# Shaping a minibinder against phage-like Gp26

The starting design is a 63-residue, largely helical minibinder set against phage-like Gp26 from Bacillales.

Target sequence: MGPIKGIKKLPASIRMEQATELFVKLAPVSSVISRLDEKFKYSIVGSHLINTLALKESVQSTRIEGTQVTFTDMVNESHKSEQKQEHIEVLNYRKALYIGQERIKNGYPITTRLILELHHVLMEGARGANTNRGEFRKVPNWIGPTKRFEDAVYVPVDASEIENYLMKWEIYLNKHPYGEKMDISHLPGAEFILDENIHPLIKVAILHAQFESIHPFLDGNGHLGRIIIALYMMQSEQISSPIFFVSEELEKQRAKYYHLLNETRGNNPKWYNWLNFFLDAAQRMAEKLNVLLDQAEQIAVAGKEKCDGHTEQLVYLLTFRYPNITAVQAAEHARIAPSTARRTLNALAEKELIFKDPAQRRNVEYFNYDVLGLFDK

Starting binder: MRFYPSNFSNKDMAKAFVRYLAKSLKEKGKSEEEQLYILRFVGAMLKNTLSEEESQEIIKEVN

Backbone model:
């Protein structure tokens, strides 16, 4: 059988029976995310962990697209002057994520303009010198398990239609459409329309799948589509901290993730299985992050008790933000003299709270292996 | 036939949906307390006009 071709425009729909099952699952998922957000608000390490979590997300998102670099590799090699192509890809993802988060925080909504800006950032220095950074594709593209068109499972809409599909997508994201009156006499078996007023956790899953299926760029669609998840959860105010990162959970079931996205395509899209899978991924992410934050808090409290004074505590907590840190970084972020930062890092190392790498005499690197251990699980 | 979230501002439609949902929850083995929790969440999400008392009456009716 040939590839699926094209998509229907939003809004999506499911059967009423499926809607009730989805809502039953949504309630506990929404609850665990709310508890996670509250826990981050009161955590002594939460604000520092956001940076480390963003790096982990960037690694996991790029692994979905085929990179092999690990979180530990990125941390260990964070101060090297020359970067491999896969490292550049991960760092560009985190940079695009950060820029998007700042735009949302400052009240700028997710728009086609923002998507083009983020794509430009994402593809900086990427493979292929003429990647059309920040520009929609002008030629056909396809999606499949290999790069061969013969293996394609999906062919997106023609390049000439991208702007129209993205316009509908953006309207769905940001605007209220008009509803239609309905007869309630046939409640079972009826179609439930997942319009723009639906709960943000369902809405973000729809936005992600539709964006990936429009497939507006030659490259980078997967990265952008996953960045959009995190940005929309902030814009919708479902979580105040920029930590809604599902890529690890999607990567663990990569084949199922791609399969269920493909079910949302074509002339007879089936949304329920994708939405159910996405809610499961969100729940697992939130539960895992709740445990990680508890463990990080315990480590930080114990370590702070060994610190002498405010400066030492401040620098120690910075090692949760930068698990491979230098005195230059510590000085910059703690706003202290470089000599003070060096002395403080050495004191922390003497207390065995961090590890001083003996391999260098200049730009010495210090590692918080307790933090690295949290992210290895 | 199509349902939209806004259809549930109509009280008769909201009651029909909440009754349908409560029956589904009972079939899944959810306690009356669990049913009420989920119905409150869904009601807030759909911005329906049912009071807590009305929802509890439907739960009692179903159970």

The binder's N-terminal segment runs along a short target strand, making backbone hydrogen bonds with target E191 and I193. Its second and third helices lie against a helical stretch of the target, from M16 to S30. Every structure and every effect on binding described here is computed rather than measured.

Each round mutates the parent, the best design so far. Residues belong to the binder unless marked as the target's.

## The hydrophobic centre

Round 1. P5, in helix 1, rests against target F192 and D195, and I38, in helix 3, touches target V24. Do P5V and I38E undermine what the parent already does well?

Result: Yes, predicted binding falls sharply. The variant cannot be placed reliably, so its contacts are unknown. A charge beside the target's nonpolar V24 is a plausible cause, though the two mutations cannot be separated.

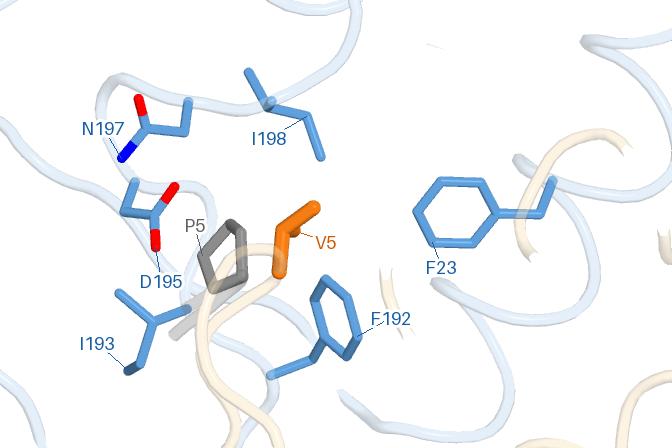
P5V near target F192, D195 and I198, with the old side chain gray, the new one orange and target residues blue. In every panel, a dashed line is a polar contact in that particular model; the text follows the consensus of the predictions, so the two can differ.

Round 2. F17, in helix 2, touches target M16 and F23, while V42 reaches the same phenylalanine from helix 3. Is the effect of F17M with V42R enhancing, neutral or detrimental?

Result: Strongly detrimental, as modelled. Again no trustworthy arrangement emerges, and the parent stays. Removing an aromatic ring and adding a long, charged side chain probably spoils the nonpolar cluster around target F23.

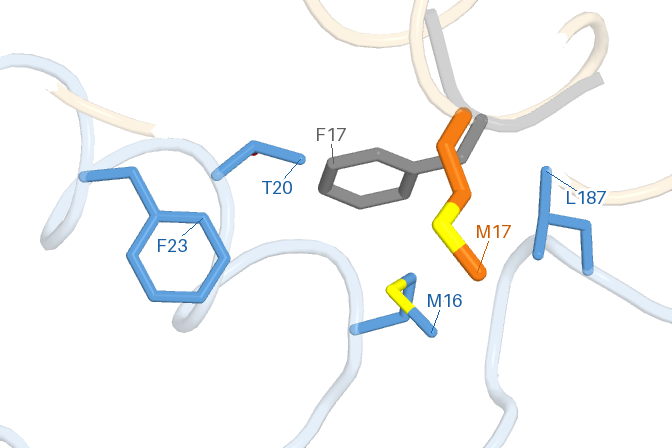
F17M, with the variant laid onto the earlier design's pose, near target M16, T20, F23 and L187.

Round 3. P5 still lies against target F192 and D195. Is the P5F variant better, worse or the same as the parent?

Result: Far better in predicted binding, and P5F is carried forward. F5 nestles among target F23, F192, N197 and I198, while its backbone hydrogen-bonds to target I193 and D195. The ring likely fills space that proline leaves empty. Replacing proline also provides a backbone NH, which may help the chain pair with the target strand.

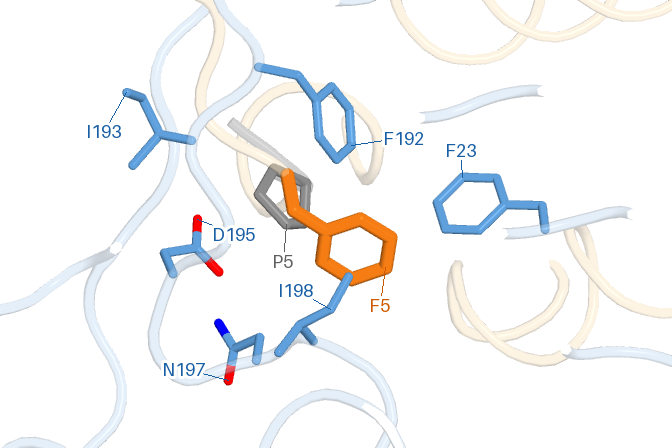
P5F among target F23, F192, I193, D195, N197 and I198.

## The strand edge and helix 2

Round 4. Y4, in the N-terminal loop, lies on target I193 and D195. N7, in helix 1, touches target M182 and hydrogen-bonds to the backbone of target E180. What is the expected effect of Y4S with N7Q?

Result: They are expected to diminish binding greatly, and neither is kept. S4 stays against target I193 and hydrogen-bonds to target D195, but Q7 finds no lasting partner. M1 and R2 also let go of target E191. These lost polar links may account for the drop, with either mutation responsible.

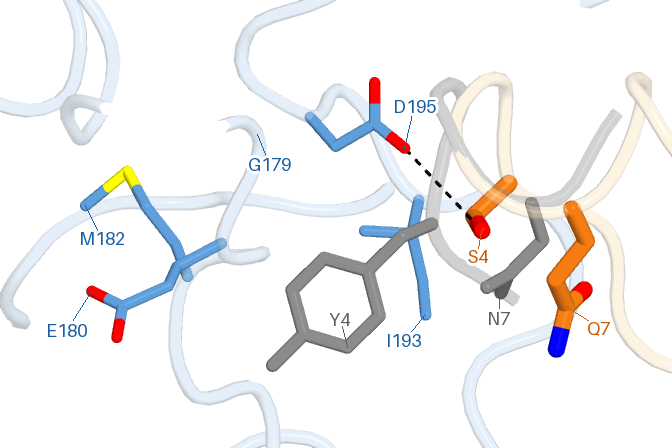
Y4S and N7Q beside target E180, M182, I193 and D195.

Round 5. In helix 2, S24 touches target T20 and K28 forms a salt bridge with target E21. Do S24E and K28L favour binding or disfavour it?

Result: They favour it in the prediction, and both join the parent. E24 still meets target T20, while L28 only grazes target T20 and E21. L21 gains contact with target F23 as F5 loses it, and L25 reaches target T20. The salt bridge appears dispensable. Glutamate suits a helix better than serine, so a steadier helix may contribute, but neither mutation is tested alone.

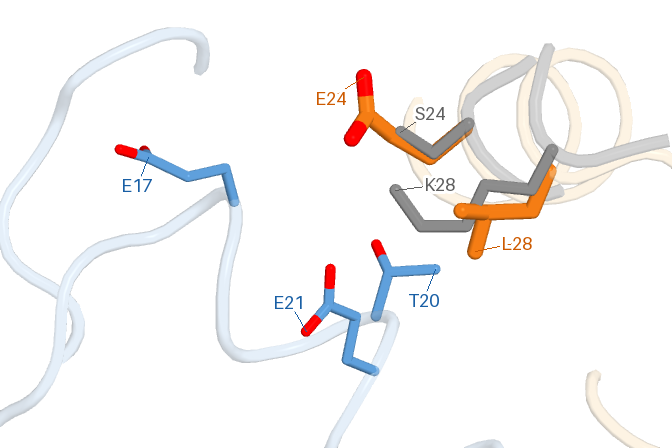
S24E and K28L opposite target E17, T20 and E21.

Round 6. F8, in helix 1, sits against target L187 and F192, whereas K47, in a loop, has no regular partner on the target. Do F8Y and K47E leave binding unchanged?

Result: No, computed binding goes far down, and the pair is dropped. Neither new residue holds a contact, the binder shifts, and M1 loses its hydrogen bond to target E191. Tyrosine's hydroxyl may be unwelcome in this nonpolar spot, although the charge reversal could also matter.

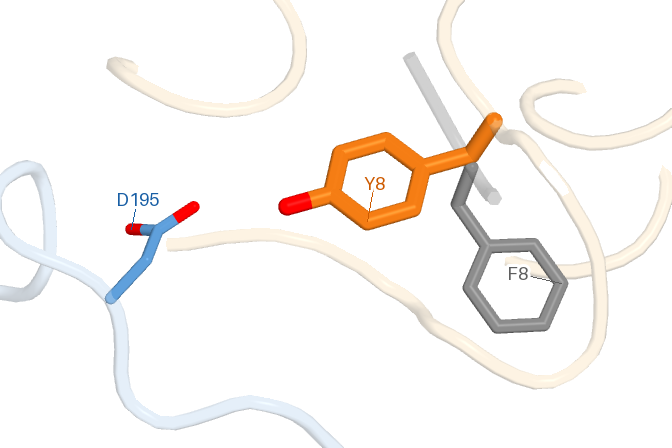
F8Y, with the old binder laid onto the new pose and target D195 drawn.

Round 7. M1 touches target H186 and pairs with the backbone of target E191, while A16, in helix 2, touches target I184. Do M1T and A16F undermine the parent's fit?

Result: Yes, severely in the model, so the parent stands. Neither T1 nor F16 stays in touch with the target, and F3 leaves target M182 and D183. A bulky ring may not fit where alanine meets the target loop, but its effect is not isolated.

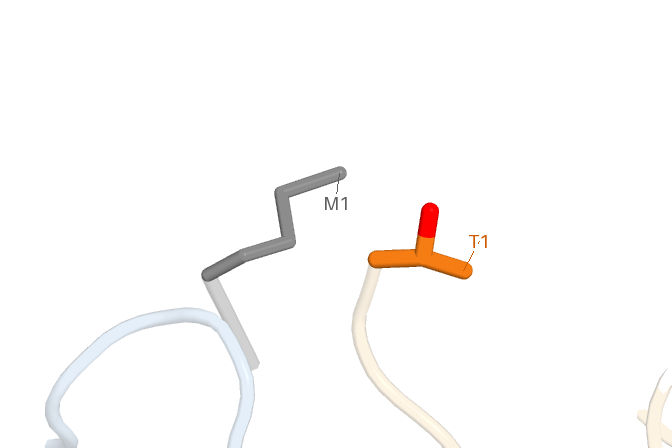
M1T, with the old binder laid onto the new pose and no target residue close enough to draw.

Round 8. Y4 leans on target I193 and D195, and S55, in helix 4, makes no consistent contact. Is Y4S with S55F enhancing, neutral or detrimental?

Result: Enhancing for predicted affinity, and both are carried forward. S4 keeps target I193 and hydrogen-bonds to target D195, while F55 remains unengaged. R2 gains hydrogen bonds to the target backbone at I184 and L187 as M1 loses its contacts. The smaller serine may let the N-terminus resettle. The contrast with round 4 casts suspicion on N7Q, although the parent differs and S55F may act indirectly.

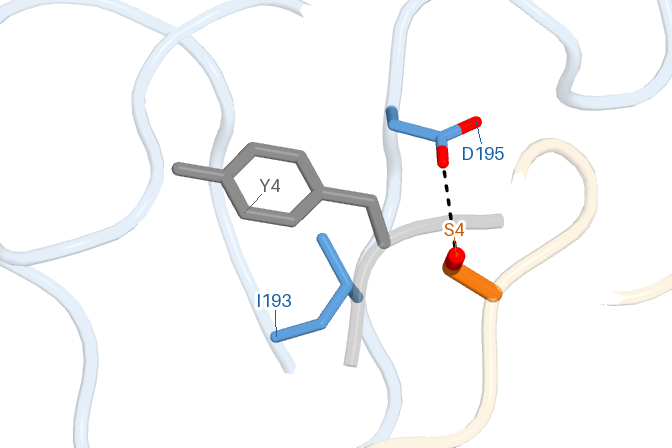
Y4S beside target I193 and D195.

## The rim and supporting scaffold

Round 9. A14, in helix 2, has no stable contact with the target. Is the A14I variant better, worse or the same as the parent?

Result: Far worse in computed binding, so alanine stays. I14 makes no lasting contact either, yet Y20 and Y37 lose their hydrogen bonds to the target backbone. The larger, beta-branched side chain may disturb how the binder's helices fit together.

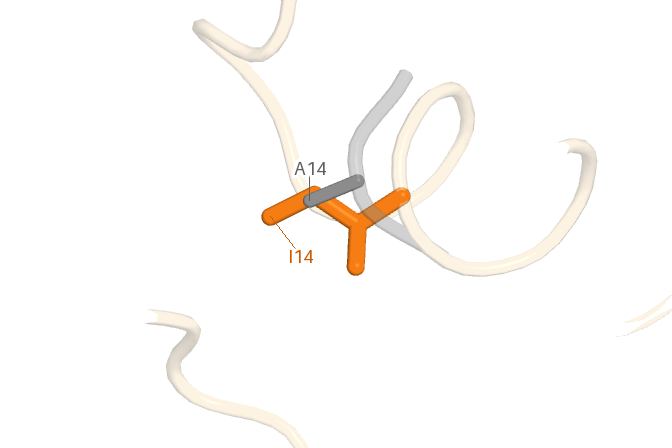
A14I, with no target residue near enough to show.

Round 10. Y37, in helix 3, covers target A27 and P28 and hydrogen-bonds to the former's backbone. L46, in the same helix, has no steady partner on the target. What effect should we expect from Y37D with L46I?

Result: Binding is expected to diminish, and the parent is retained. D37 loses the tyrosine's contacts and I46 adds none. I38 and V42 also part from target V24 and F23 respectively, suggesting that one or both mutations loosen the seating of helix 3.

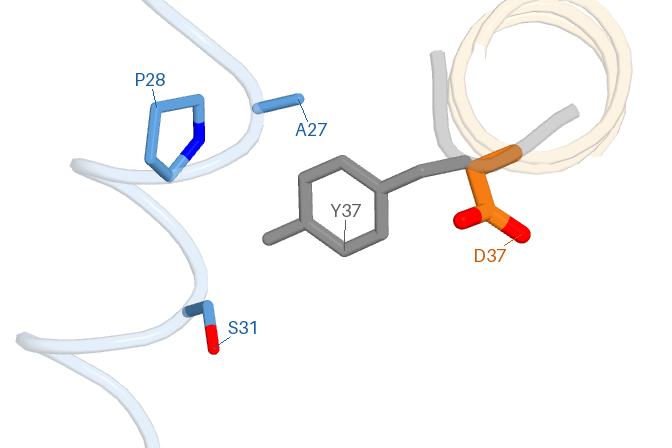
Y37D near target A27, P28 and S31.

Round 11. Neither N10, in the loop before helix 2, nor A16 consistently touches the target in this parent. Do N10T and A16E favour binding or disfavour it?

Result: They strongly disfavour predicted binding and are discarded. Neither new residue engages the target, while F8 loses target F192 and F17 gains target M16. These small changes do not readily explain so large a drop.

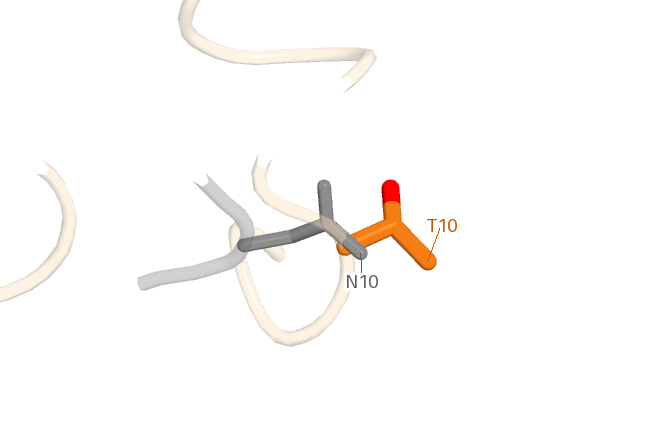
N10T, with no target residue within drawing distance.

## Helix 1 and the surrounding contacts

Round 12. F5 sits among target F23, F192, N197 and I198, and N7 now hydrogen-bonds to target K181. Do F5I and N7Q leave binding unchanged?

Result: No, modelled binding drops steeply, so F5 and N7 remain. I5 reaches target N197 and I198 and makes a backbone hydrogen bond to target D195, but misses both phenylalanines. Q7 loses the link to target K181. Isoleucine probably lacks the ring's reach, although N7Q appears in both this loss and that of round 4.

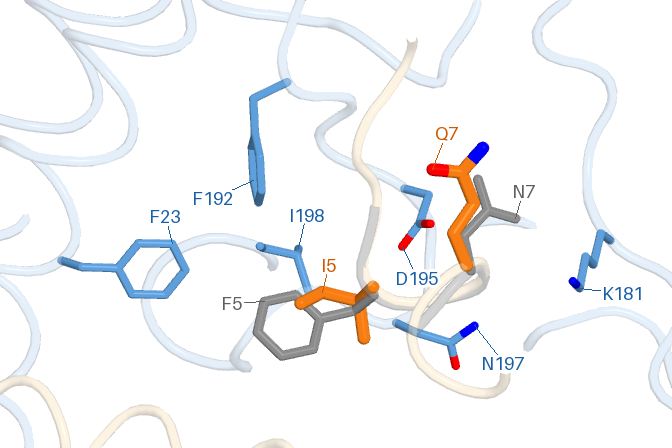
F5I and N7Q with target F23, K181, F192, N197 and I198.

Round 13. Y20, in helix 2, rests on target M16 and hydrogen-bonds to its backbone, much as Y37 does at target A27. Do Y20E and Y37D undermine what the parent does well?

Result: No, predicted binding roughly keeps pace, though the parent is not replaced. E20 still touches target M16, while D37 disengages. F17 and L21 also reach target M16, and F3 gains a backbone hydrogen bond with target E191. These gains may offset the losses, which include two of R2's hydrogen bonds. Y37 therefore seems replaceable in some settings, and round 10 cannot be blamed on Y37D alone.

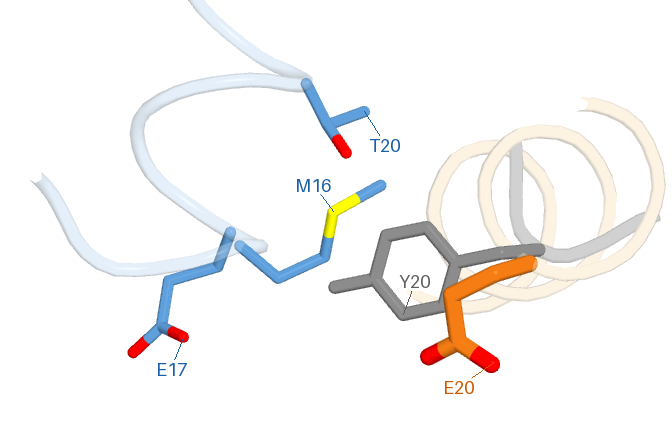
Y20E beside target M16, E17 and T20.

Round 14. N10 sits between helices 1 and 2 without a persistent target contact. Is N10T alone enhancing, neutral or detrimental?

Result: Highly detrimental in the prediction, so asparagine stays. T10 has no target partner either, but F5 loses target F192, and N7 and R2 lose hydrogen bonds to target K181 and P188 respectively. Asparagine adopts turn geometries that threonine tolerates poorly, so it may help position helix 1. N10T could thus suffice to explain round 11, leaving the effect of A16E unknown.

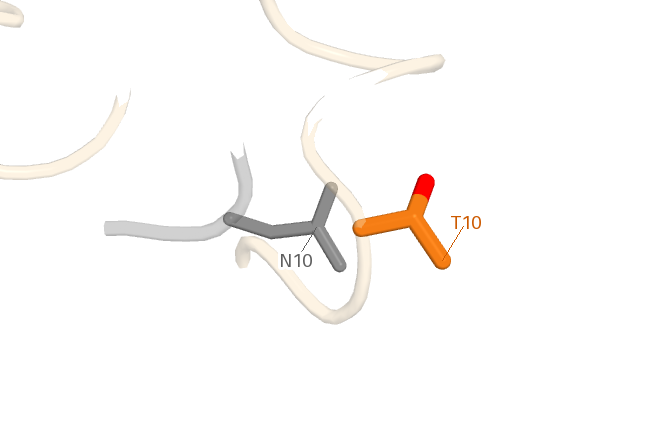
N10T as a single mutation, with no target residue close enough to appear.

## The interface as a whole

The best design overall comes from round 8. It carries Y4S, P5F, S24E, K28L and S55F, and is predicted to bind far better than the starting design, with a confidently modelled interface.

Final binder: MRFSFSNFSNKDMAKAFVRYLAKELKELGKSEEEQLYILRFVGAMLKNTLSEEEFQEIIKEVN

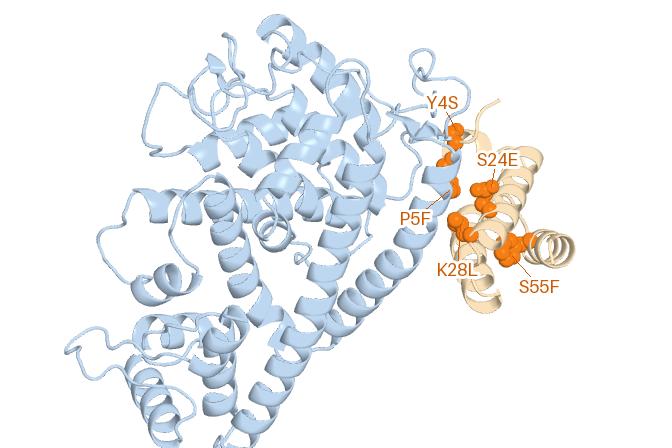
The final complex, with the target pale blue, the binder pale orange and side chains that differ from the start as orange spheres.

The predictions most clearly favour phenylalanine at position 5, reaching target F23, F192 and I198. P5F is the only improvement traced to a single mutation. Around it, they favour a nonpolar surface: F3, F8 and F17 against target F192, and I38, F41, V42 and M45 along the target helix from F23 to S30.

At the edge, the favoured design uses polar groups. R2 binds the backbone of a target loop, F3's backbone pairs with target I193, the small S4 and S6 hydrogen-bond to target D195, and N7 reaches target K181. Glutamate at 24 and leucine at 28 do well together, while the tyrosines at 20 and 37 appear negotiable as a pair.

Behind the interface, the predictions favour keeping asparagine at 10 and the small alanine at 14, where beta-branched replacements are each costly. With less certainty, because the mutations come in pairs, they argue against charges at 38 and 42, smaller aliphatic residues at 5, glutamine at 7, tyrosine at 8 and a bulky ring at 16.